# Substitutions in a minibinder against an integrase DNA-binding domain-containing protein

The target is an integrase DNA-binding domain-containing protein from Pseudomonadota, or possibly one domain of it: MALTDTAIKQAKPASKPYTFTDGDGLSLQVPTTGSKRWHFRFYWHDKQLRISLGIYPNVSLKEASQRREAARALVADNIDPRSRRQQYA

The starting design is a 71-residue minibinder: NEEEGEEEDAESVKMENKMIKVAKKLLKKGEKKMARFVVDLAMEWAKDMKSKKNRKKIIKALEAVKAKLNQ

A model of the two together, with the target as the first chain:
């Protein structure tokens, strides 16, 4: 599904989790229960990993894009962008 | 003890200094929200440092960058 402000604001839980994506590693997951979550998917030392960038709407689409770029800058400098919580989850 | 904590923190200190450098570069480019994200992440990592000396030093450096973000 396309990642737009209108679509994500109106998105409601379904029987299974689903995602909006921009095709450049950023996605918003709509769970069956609870808050919509931003993720960044990236490649790290031969693995594809995913990190949380925050919770919608506290983190807007614009800010999630900015956080994705910040995380990408960390990866480019060989810095693991995962939070403490994400590494233990 | 503090000496063991300092040795155990060696890789963490190196990583923290890299994150501070990234945050400063982003700040120079005017990317304040990106820099804030990096600083906040580095703060979370600093909480797990074993040495009180290392933790205080790193947090002080991060707070200095954070203060510039608020200007």
């Amino acid at each position: 599904m396309a990642l737009t402000d209108t679509a994500i604001k109106q998105a409601k839980p379904a029987s299974k989790p689903y995602t909006f994506t921009d095709g450049d590693g950023l996605s918003l997951q709509v769970p069956t229960t609870g808050s919509k979550r931003w993720h960044f998917r990236f490649y790290w030392h031969d693995k594809q990993l995913r990190i949380s960038l925050g919770i919608y709407p506290n983190v807007s689409l614009k800010e999630a894009s900015q956080r994705r770029e910040a995380a990408r800058a960390l990866v480019a400098d060989n810095i693991d962008p995962r939070s403490r919580r994400q590494q233990y989850a | 003890n503090e000496e063991e904590g300092e040795e155990e923190d060696a890789e963490s200190v190196k990583m923290e200094n890299k994150m501070i450098k990234v945050a400063k570069k982003l700040l120079k480019k005017g990317e304040k929200k990106m820099a804030r994200f990096v600083v906040d992440l580095a703060m979370e990592w600093a909480k797990d440092m074993k040495s009180k000396k290392n933790r205080k030093k790193i947090i002080k450096a991060l707070e200095a960058v954070k203060a510039k973000l608020n200007q």

The site combines a target helix, running through Q66, A70, L74 and D77, with the following stretch from I79 to R84 and the strand residue L53. Binder helix 1 lies against target L74, D77 and I79. Binder helix 2 spans the site from target Q66 to R84, which forms a salt bridge with binder D48.

All structures here are computed predictions, and every outcome is calculated from the modelled interface rather than measured. Each mutant is made from, and compared with, the best design so far, called the baseline.

## Helix 2 and the centre of the site

The first mutant carries V38→N, at a helix 2 valine that rests against target L74. Predicted binding is greatly reduced. No reliable bound arrangement emerges, probably because a polar amide is a poor partner for leucine and is costly to remove from water.

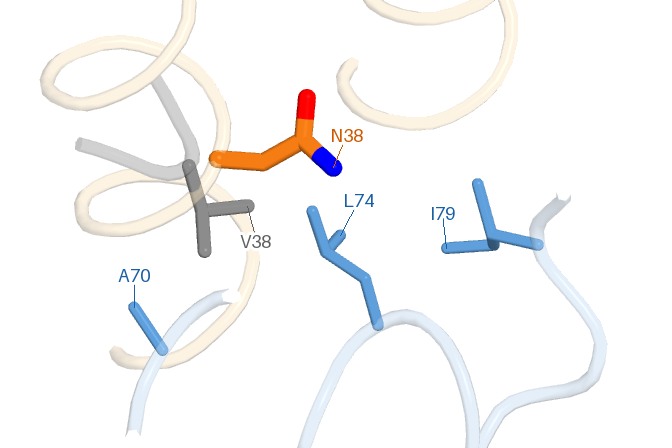
V38→N is shown with the old side chain in gray, the new one in orange, and target A70, L74 and I79 in blue. Each close-up shows one of several predicted models, with close polar atoms joined by dashes; only those that persist from model to model count as bonds in the text.

V38→I changes the same valine, together with L41→E, whose leucine touches target P81 and S83. The pair reduces predicted binding. The binder's placement becomes uncertain; a charge against proline or extra bulk beside target L74 could be responsible.

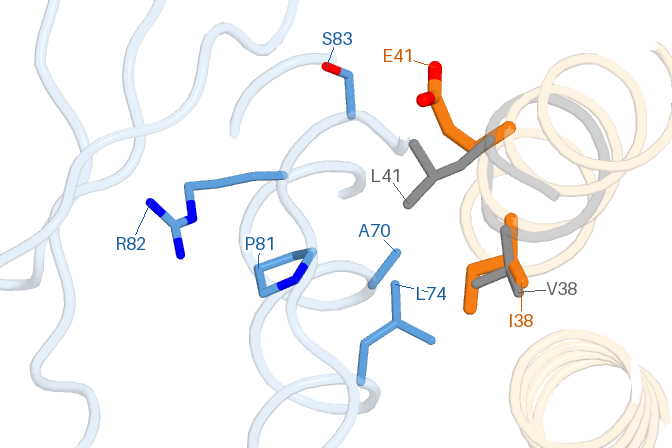
L41→E and V38→I appear with target A70, L74, P81, R82 and S83.

M15→L alters a helix 1 contact with target I79, while F37→H replaces a ring lying among target L53, R67, A70 and A71. Predicted binding is reduced, and the complex is poorly defined. The smaller, more polar histidine may suit this largely nonpolar patch less well, although neither substitution is tested alone.

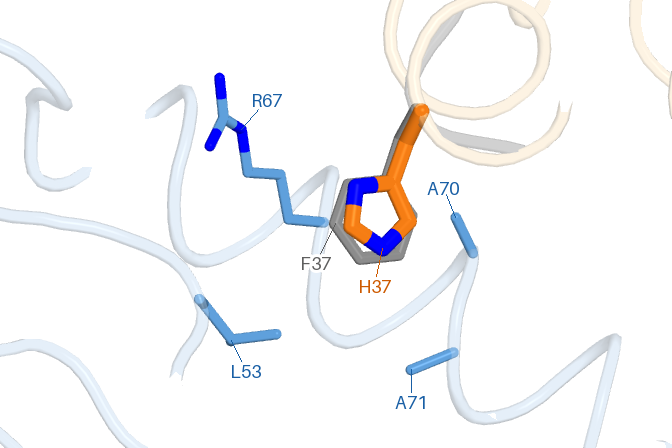
F37→H is overlaid on the baseline pose near target L53, R67, A70 and A71.

## Helix 1 and the loop-facing part of helix 2

L26→F and E44→R replace a helix 1 leucine with no consistent target contact and a helix 2 glutamate that grazes target R84. Predicted binding is improved, and this mutant becomes the baseline. F26 now lies against target A70 and A73, whereas R44 only brushes target S83. A ring covering the small alanine side chains is a plausible source of the gain, but the two effects are not separated.

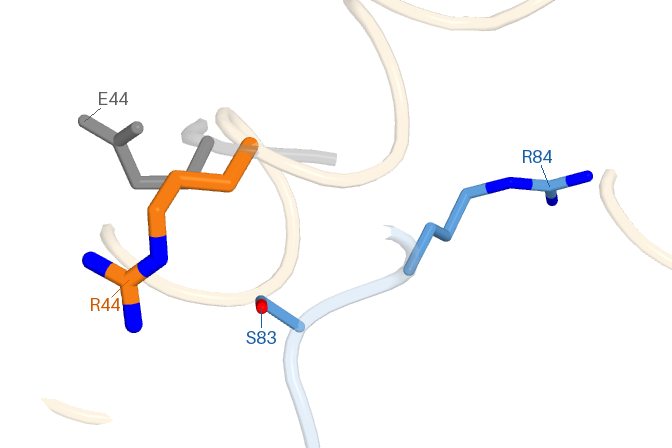
E44→R is shown beside target S83 and R84.

The next mutant combines K18→F and L41→G, at residues that touch target I79 and P81, respectively. Predicted binding falls sharply, with no dependable placement on the target. Glycine removes the side chain and tends to destabilize helices, which may explain the loss, though the new ring at 18 could contribute.

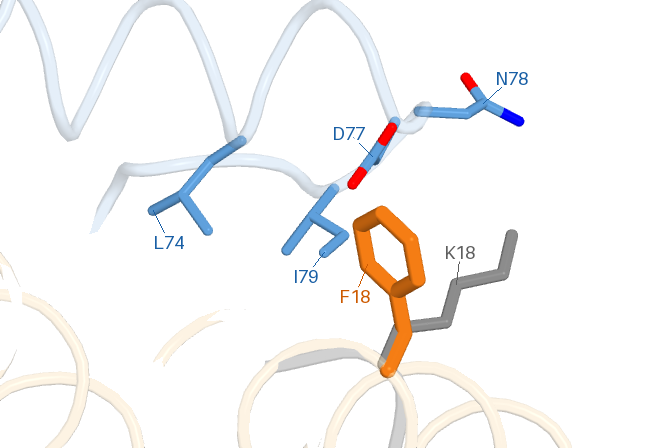
K18→F is overlaid on the baseline pose with target L74, D77, N78 and I79.

V22→I enlarges a helix 1 residue touching target L74, and R44→E restores glutamate where arginine skims target S83. Together they improve predicted binding, and both enter the baseline. I22 meets target D77, while E44 contacts target S83 and R84 and hydrogen-bonds to the R84 backbone. Binder W45 also gains target Q87. Since E44 lacked this hydrogen bond in the starting design, the gain may reflect a subtly different seating of the binder.

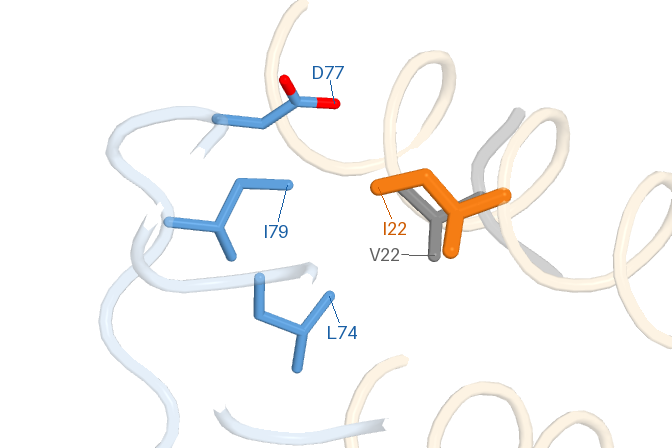
V22→I appears with target L74, D77 and I79.

## The nonpolar face of helix 2

V38→L lengthens the side chain facing target L74. The result is a large reduction in predicted binding. L38 reaches target A70 as well as L74, and binder W45 picks up target I79 and D80. However, F37 loses target A71, W45 loses target Q87, and E44 loses its backbone hydrogen bond. Leucine probably acts as a wedge that shifts helix 2.

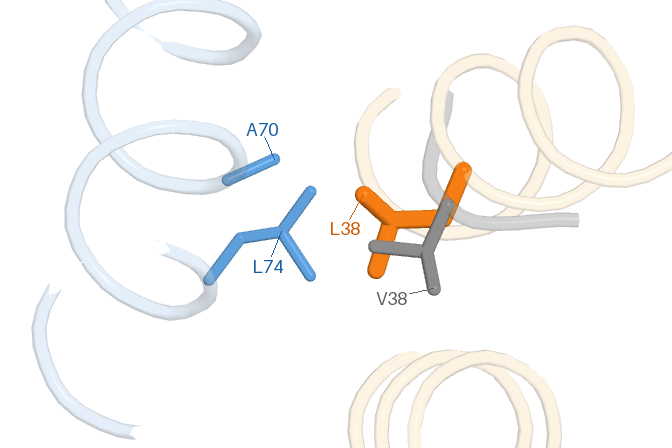
V38→L is shown against target A70 and L74.

M15→L, at the contact with target I79, is now paired with F37→W, at the patch formed by target L53, R67, A70 and A71. Predicted binding is reduced. W37 keeps those partners and adds target L74, while L15 only grazes target N78 and I79. Either looser packing at 15 or an awkward fit of the larger ring could account for this.

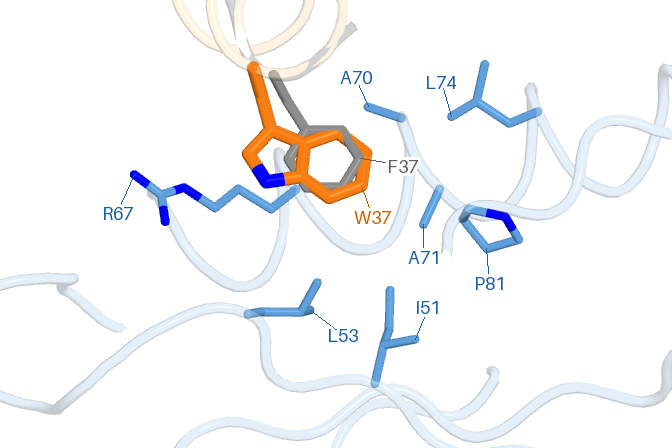
F37→W is drawn with target I51, L53, R67, A70, A71, L74 and P81.

L41→Y puts an aromatic ring where leucine meets target P81 and S83. Predicted binding drops steeply. Y41 touches target L74, P81, R82 and S83 and hydrogen-bonds to the backbone of target D80 and R82. These added contacts do not explain the loss, though accommodating the ring may strain the interface.

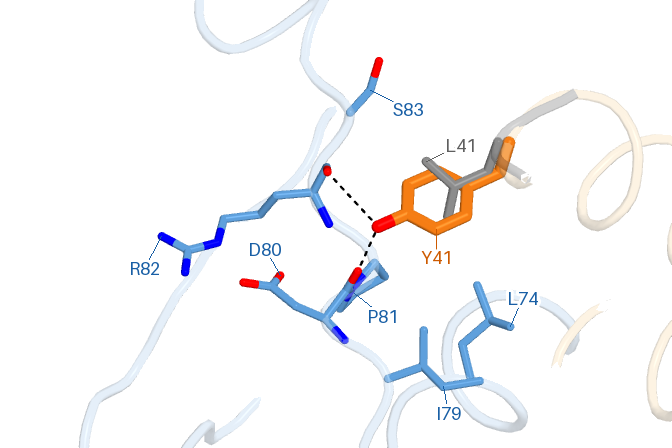
L41→Y appears with target L74 and the loop from I79 to S83.

M34→Q replaces a methionine lying along target Q66, E69 and A70, and F37→A removes the ring from target L53, R67, A70 and A71. This mutant shows greatly reduced predicted binding and no well-defined complex. An unfilled space at 37 is a likely cause, but the glutamine's share is unknown.

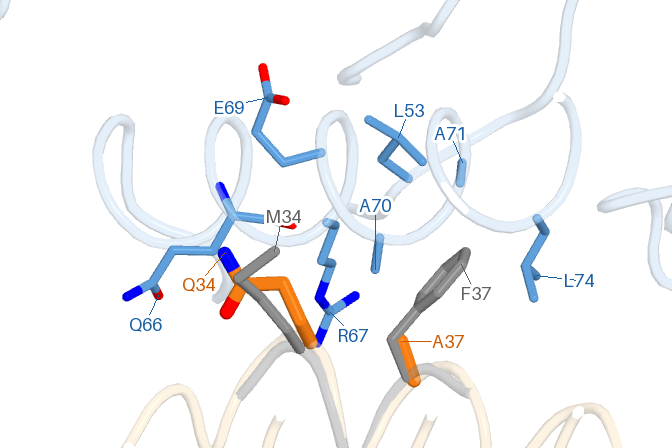
F37→A and M34→Q are overlaid on the baseline pose with target L53, Q66, R67, E69, A70, A71 and L74.

F26→V and F37→M exchange two rings, one over target A70 and A73 and the other in the patch beside target L53. Predicted binding is much reduced. The binder cannot be placed reliably, suggesting that aliphatic side chains fail to replace the broad surface of one or both rings.

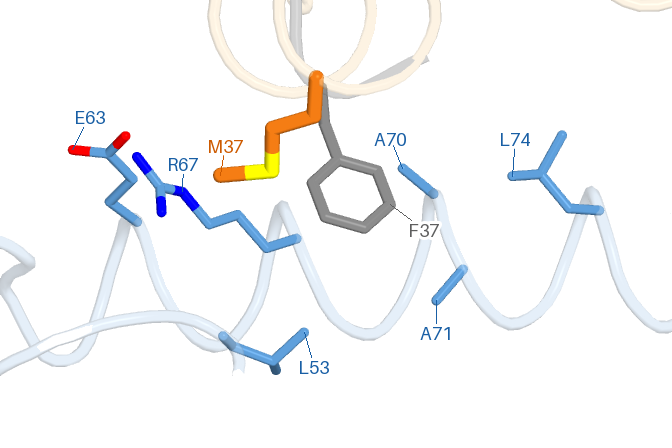
F37→M is overlaid on the baseline pose among target L53, E63, R67, A70, A71 and L74.

## The flanks of the interface

On helix 1, M19→F changes a contact with target L74 and I79, and I22→M changes one with target D77. Predicted binding is reduced. F19 keeps the same partners and M22 adds target A73, but binder F26 loses that alanine and E44 loses target S83. The longer residue at 22 may compete with F26, although F19 could also shift the packing.

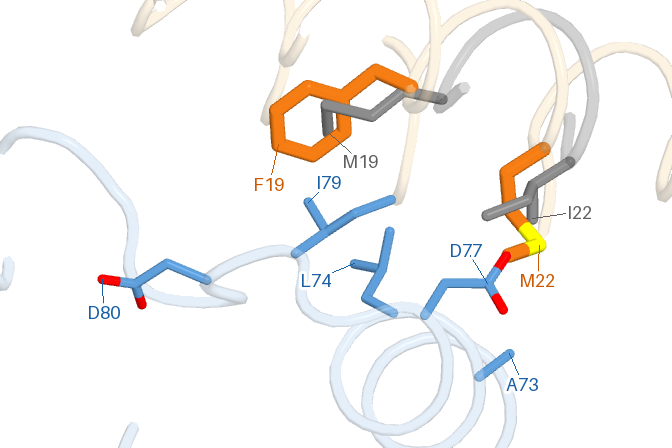
I22→M and M19→F are shown with target A73, L74, D77, I79 and D80.

M34→Y introduces a ring where methionine runs along target Q66, E69 and A70. It greatly reduces predicted binding and leaves the binding mode unresolved. There may be too little room this close to the target helix for a large, rigid side chain.

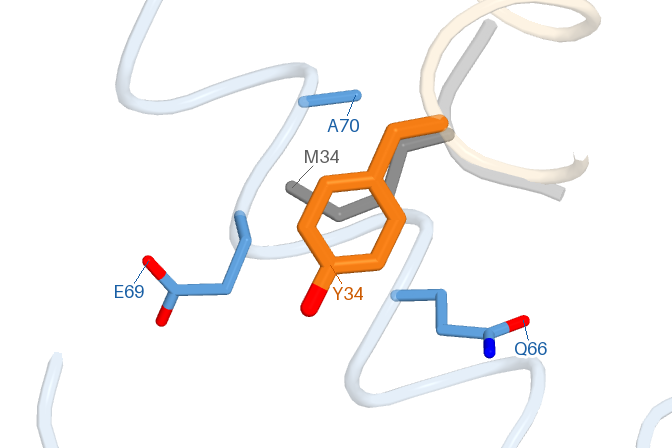
M34→Y appears beside target Q66, E69 and A70.

I22→Y replaces the isoleucine next to target D77. Predicted binding declines. Y22 contacts target L74, D77 and I79 and hydrogen-bonds to D77, yet binder F26 again loses target A73. As with methionine, a large residue at 22 seems to gain contacts at its neighbour's expense.

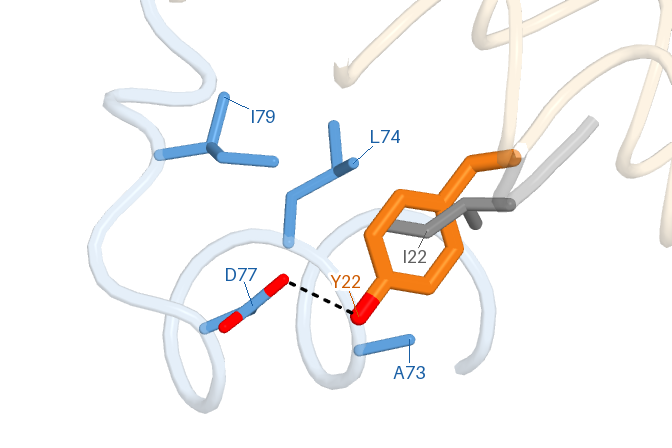
I22→Y is drawn with target A73, L74, D77 and I79.

M34→H and F37→P alter residues that together cover target L53 and much of the helix from Q66 to A71. Predicted binding is strongly reduced, and no trustworthy pose results. Proline both removes the ring and probably disrupts helix 2, while histidine may add crowding at 34.

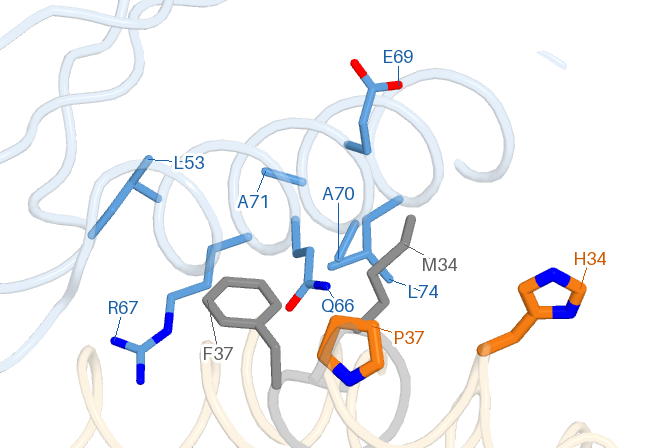
F37→P and M34→H are shown with target L53, Q66, R67, E69, A70, A71 and L74.

I22→V shortens the residue touching target D77, and L41→A shortens the one touching target P81 and S83. A large reduction in predicted binding follows. V22 only skims target L74 and D77, A41 has no consistent partner, and binder E44 loses both target S83 and its hydrogen bond to target R84. Leucine may help hold helix 2 against the loop, though the change at 22 could also matter.

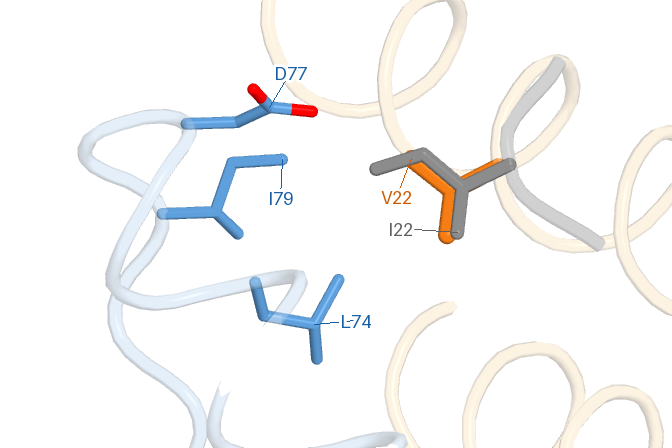
I22→V appears near target L74, D77 and I79.

M15→Y changes the contact with target I79, and E44→H replaces the glutamate that touches target S83 and hydrogen-bonds to target R84. Predicted binding is reduced. Y15 makes only glancing contact with target N78 and I79, and H44 retains just target S83. The loss may arise at either end of the interface.

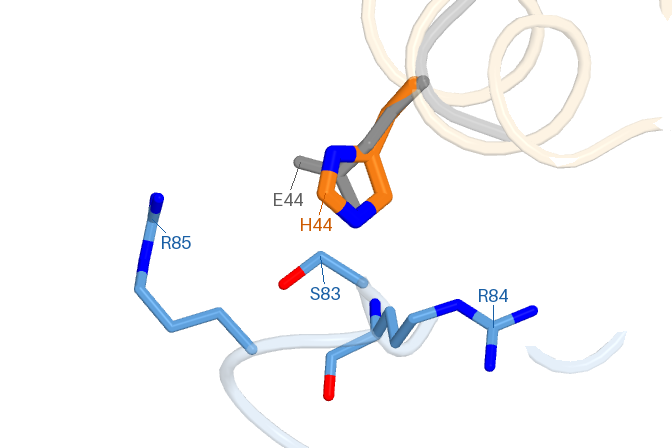
E44→H is shown with target S83, R84 and R85.

## The target helix from Q66 to A73

F26→E places a carboxylate where the ring covers target A70 and A73. Predicted binding is greatly reduced, and the binder's position becomes uncertain. Alanine side chains cannot compensate a buried charge, and nearby target E69 may repel it.

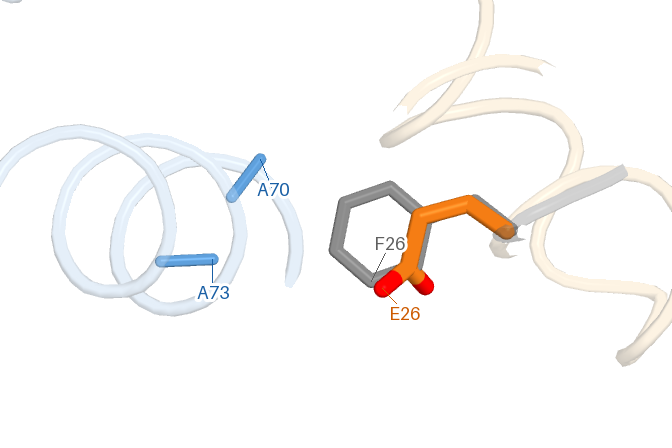
F26→E is overlaid on the baseline pose beside target A70 and A73.

M34→A trims the side chain along target Q66, E69 and A70 to a methyl group. Predicted binding is improved, and the substitution is kept. A34 touches target Q66 and hydrogen-bonds to it through the binder backbone. Binder I22 gains target A73, F26 gains target E69, and the loop residue E31 gains target Q66. Removing bulk probably lets the binder settle closer, consistent with the loss seen for tyrosine here.

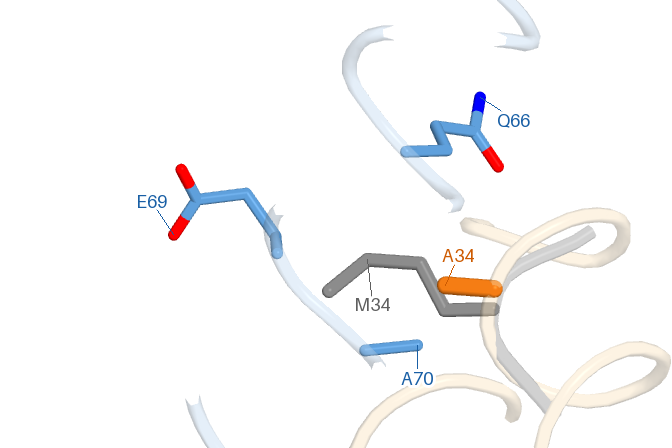
M34→A appears with target Q66, E69 and A70.

## The whole interface

The best design carries V22→I, L26→F and M34→A, and its predicted binding is greatly improved over the start, with a confidently modelled interface. Its sequence is: NEEEGEEEDAESVKMENKMIKIAKKFLKKGEKKAARFVVDLAMEWAKDMKSKKNRKKIIKALEAVKAKLNQ

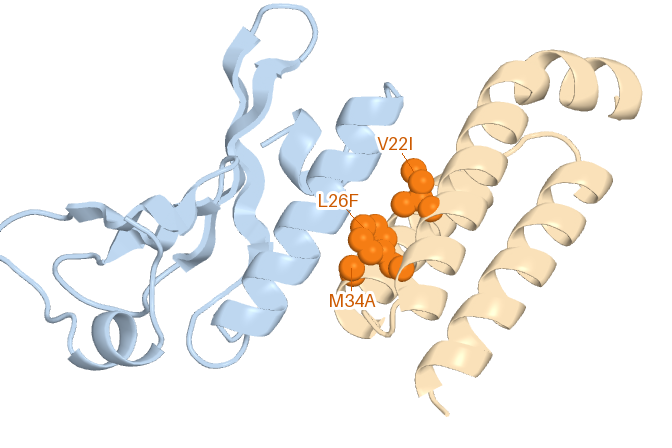
The final complex shows the target in pale blue and the binder in pale orange, with side chains that differ from the start as orange spheres.

The predictions favor a closely fitted nonpolar centre: binder F37 in the patch between target L53 and the target helix, V38 against target L74, and L41 against target P81. Valine is preferred to both asparagine and leucine at 38, and leucine to tyrosine at 41. Every mutant that replaces F37 also fares worse, though each carries a second substitution.

Around this centre, the favored binder has a nonpolar ring at 26 over target A70 and A73, a small residue at 34 beside target Q66, and a medium-sized branched residue at 22. Binder M15, K18 and M19 cover target I79, and W45 lies against target R84 and Q87. Charged residues line the ends: binder K33 forms a salt bridge with target E63, while E44 and D48 engage the backbone and side chain of target R84, respectively. Of these surrounding positions, only 22, 26 and 34 are tested individually.

The predictions disfavor polar or charged groups on the nonpolar face, glycine or proline in helix 2, truncation at 37 or 41, and extra bulk at 22, 34, 38 or 41. Added contacts alone do not ensure better predicted binding; the favored side chains appear to be those that fill their own space while leaving their neighbours seated.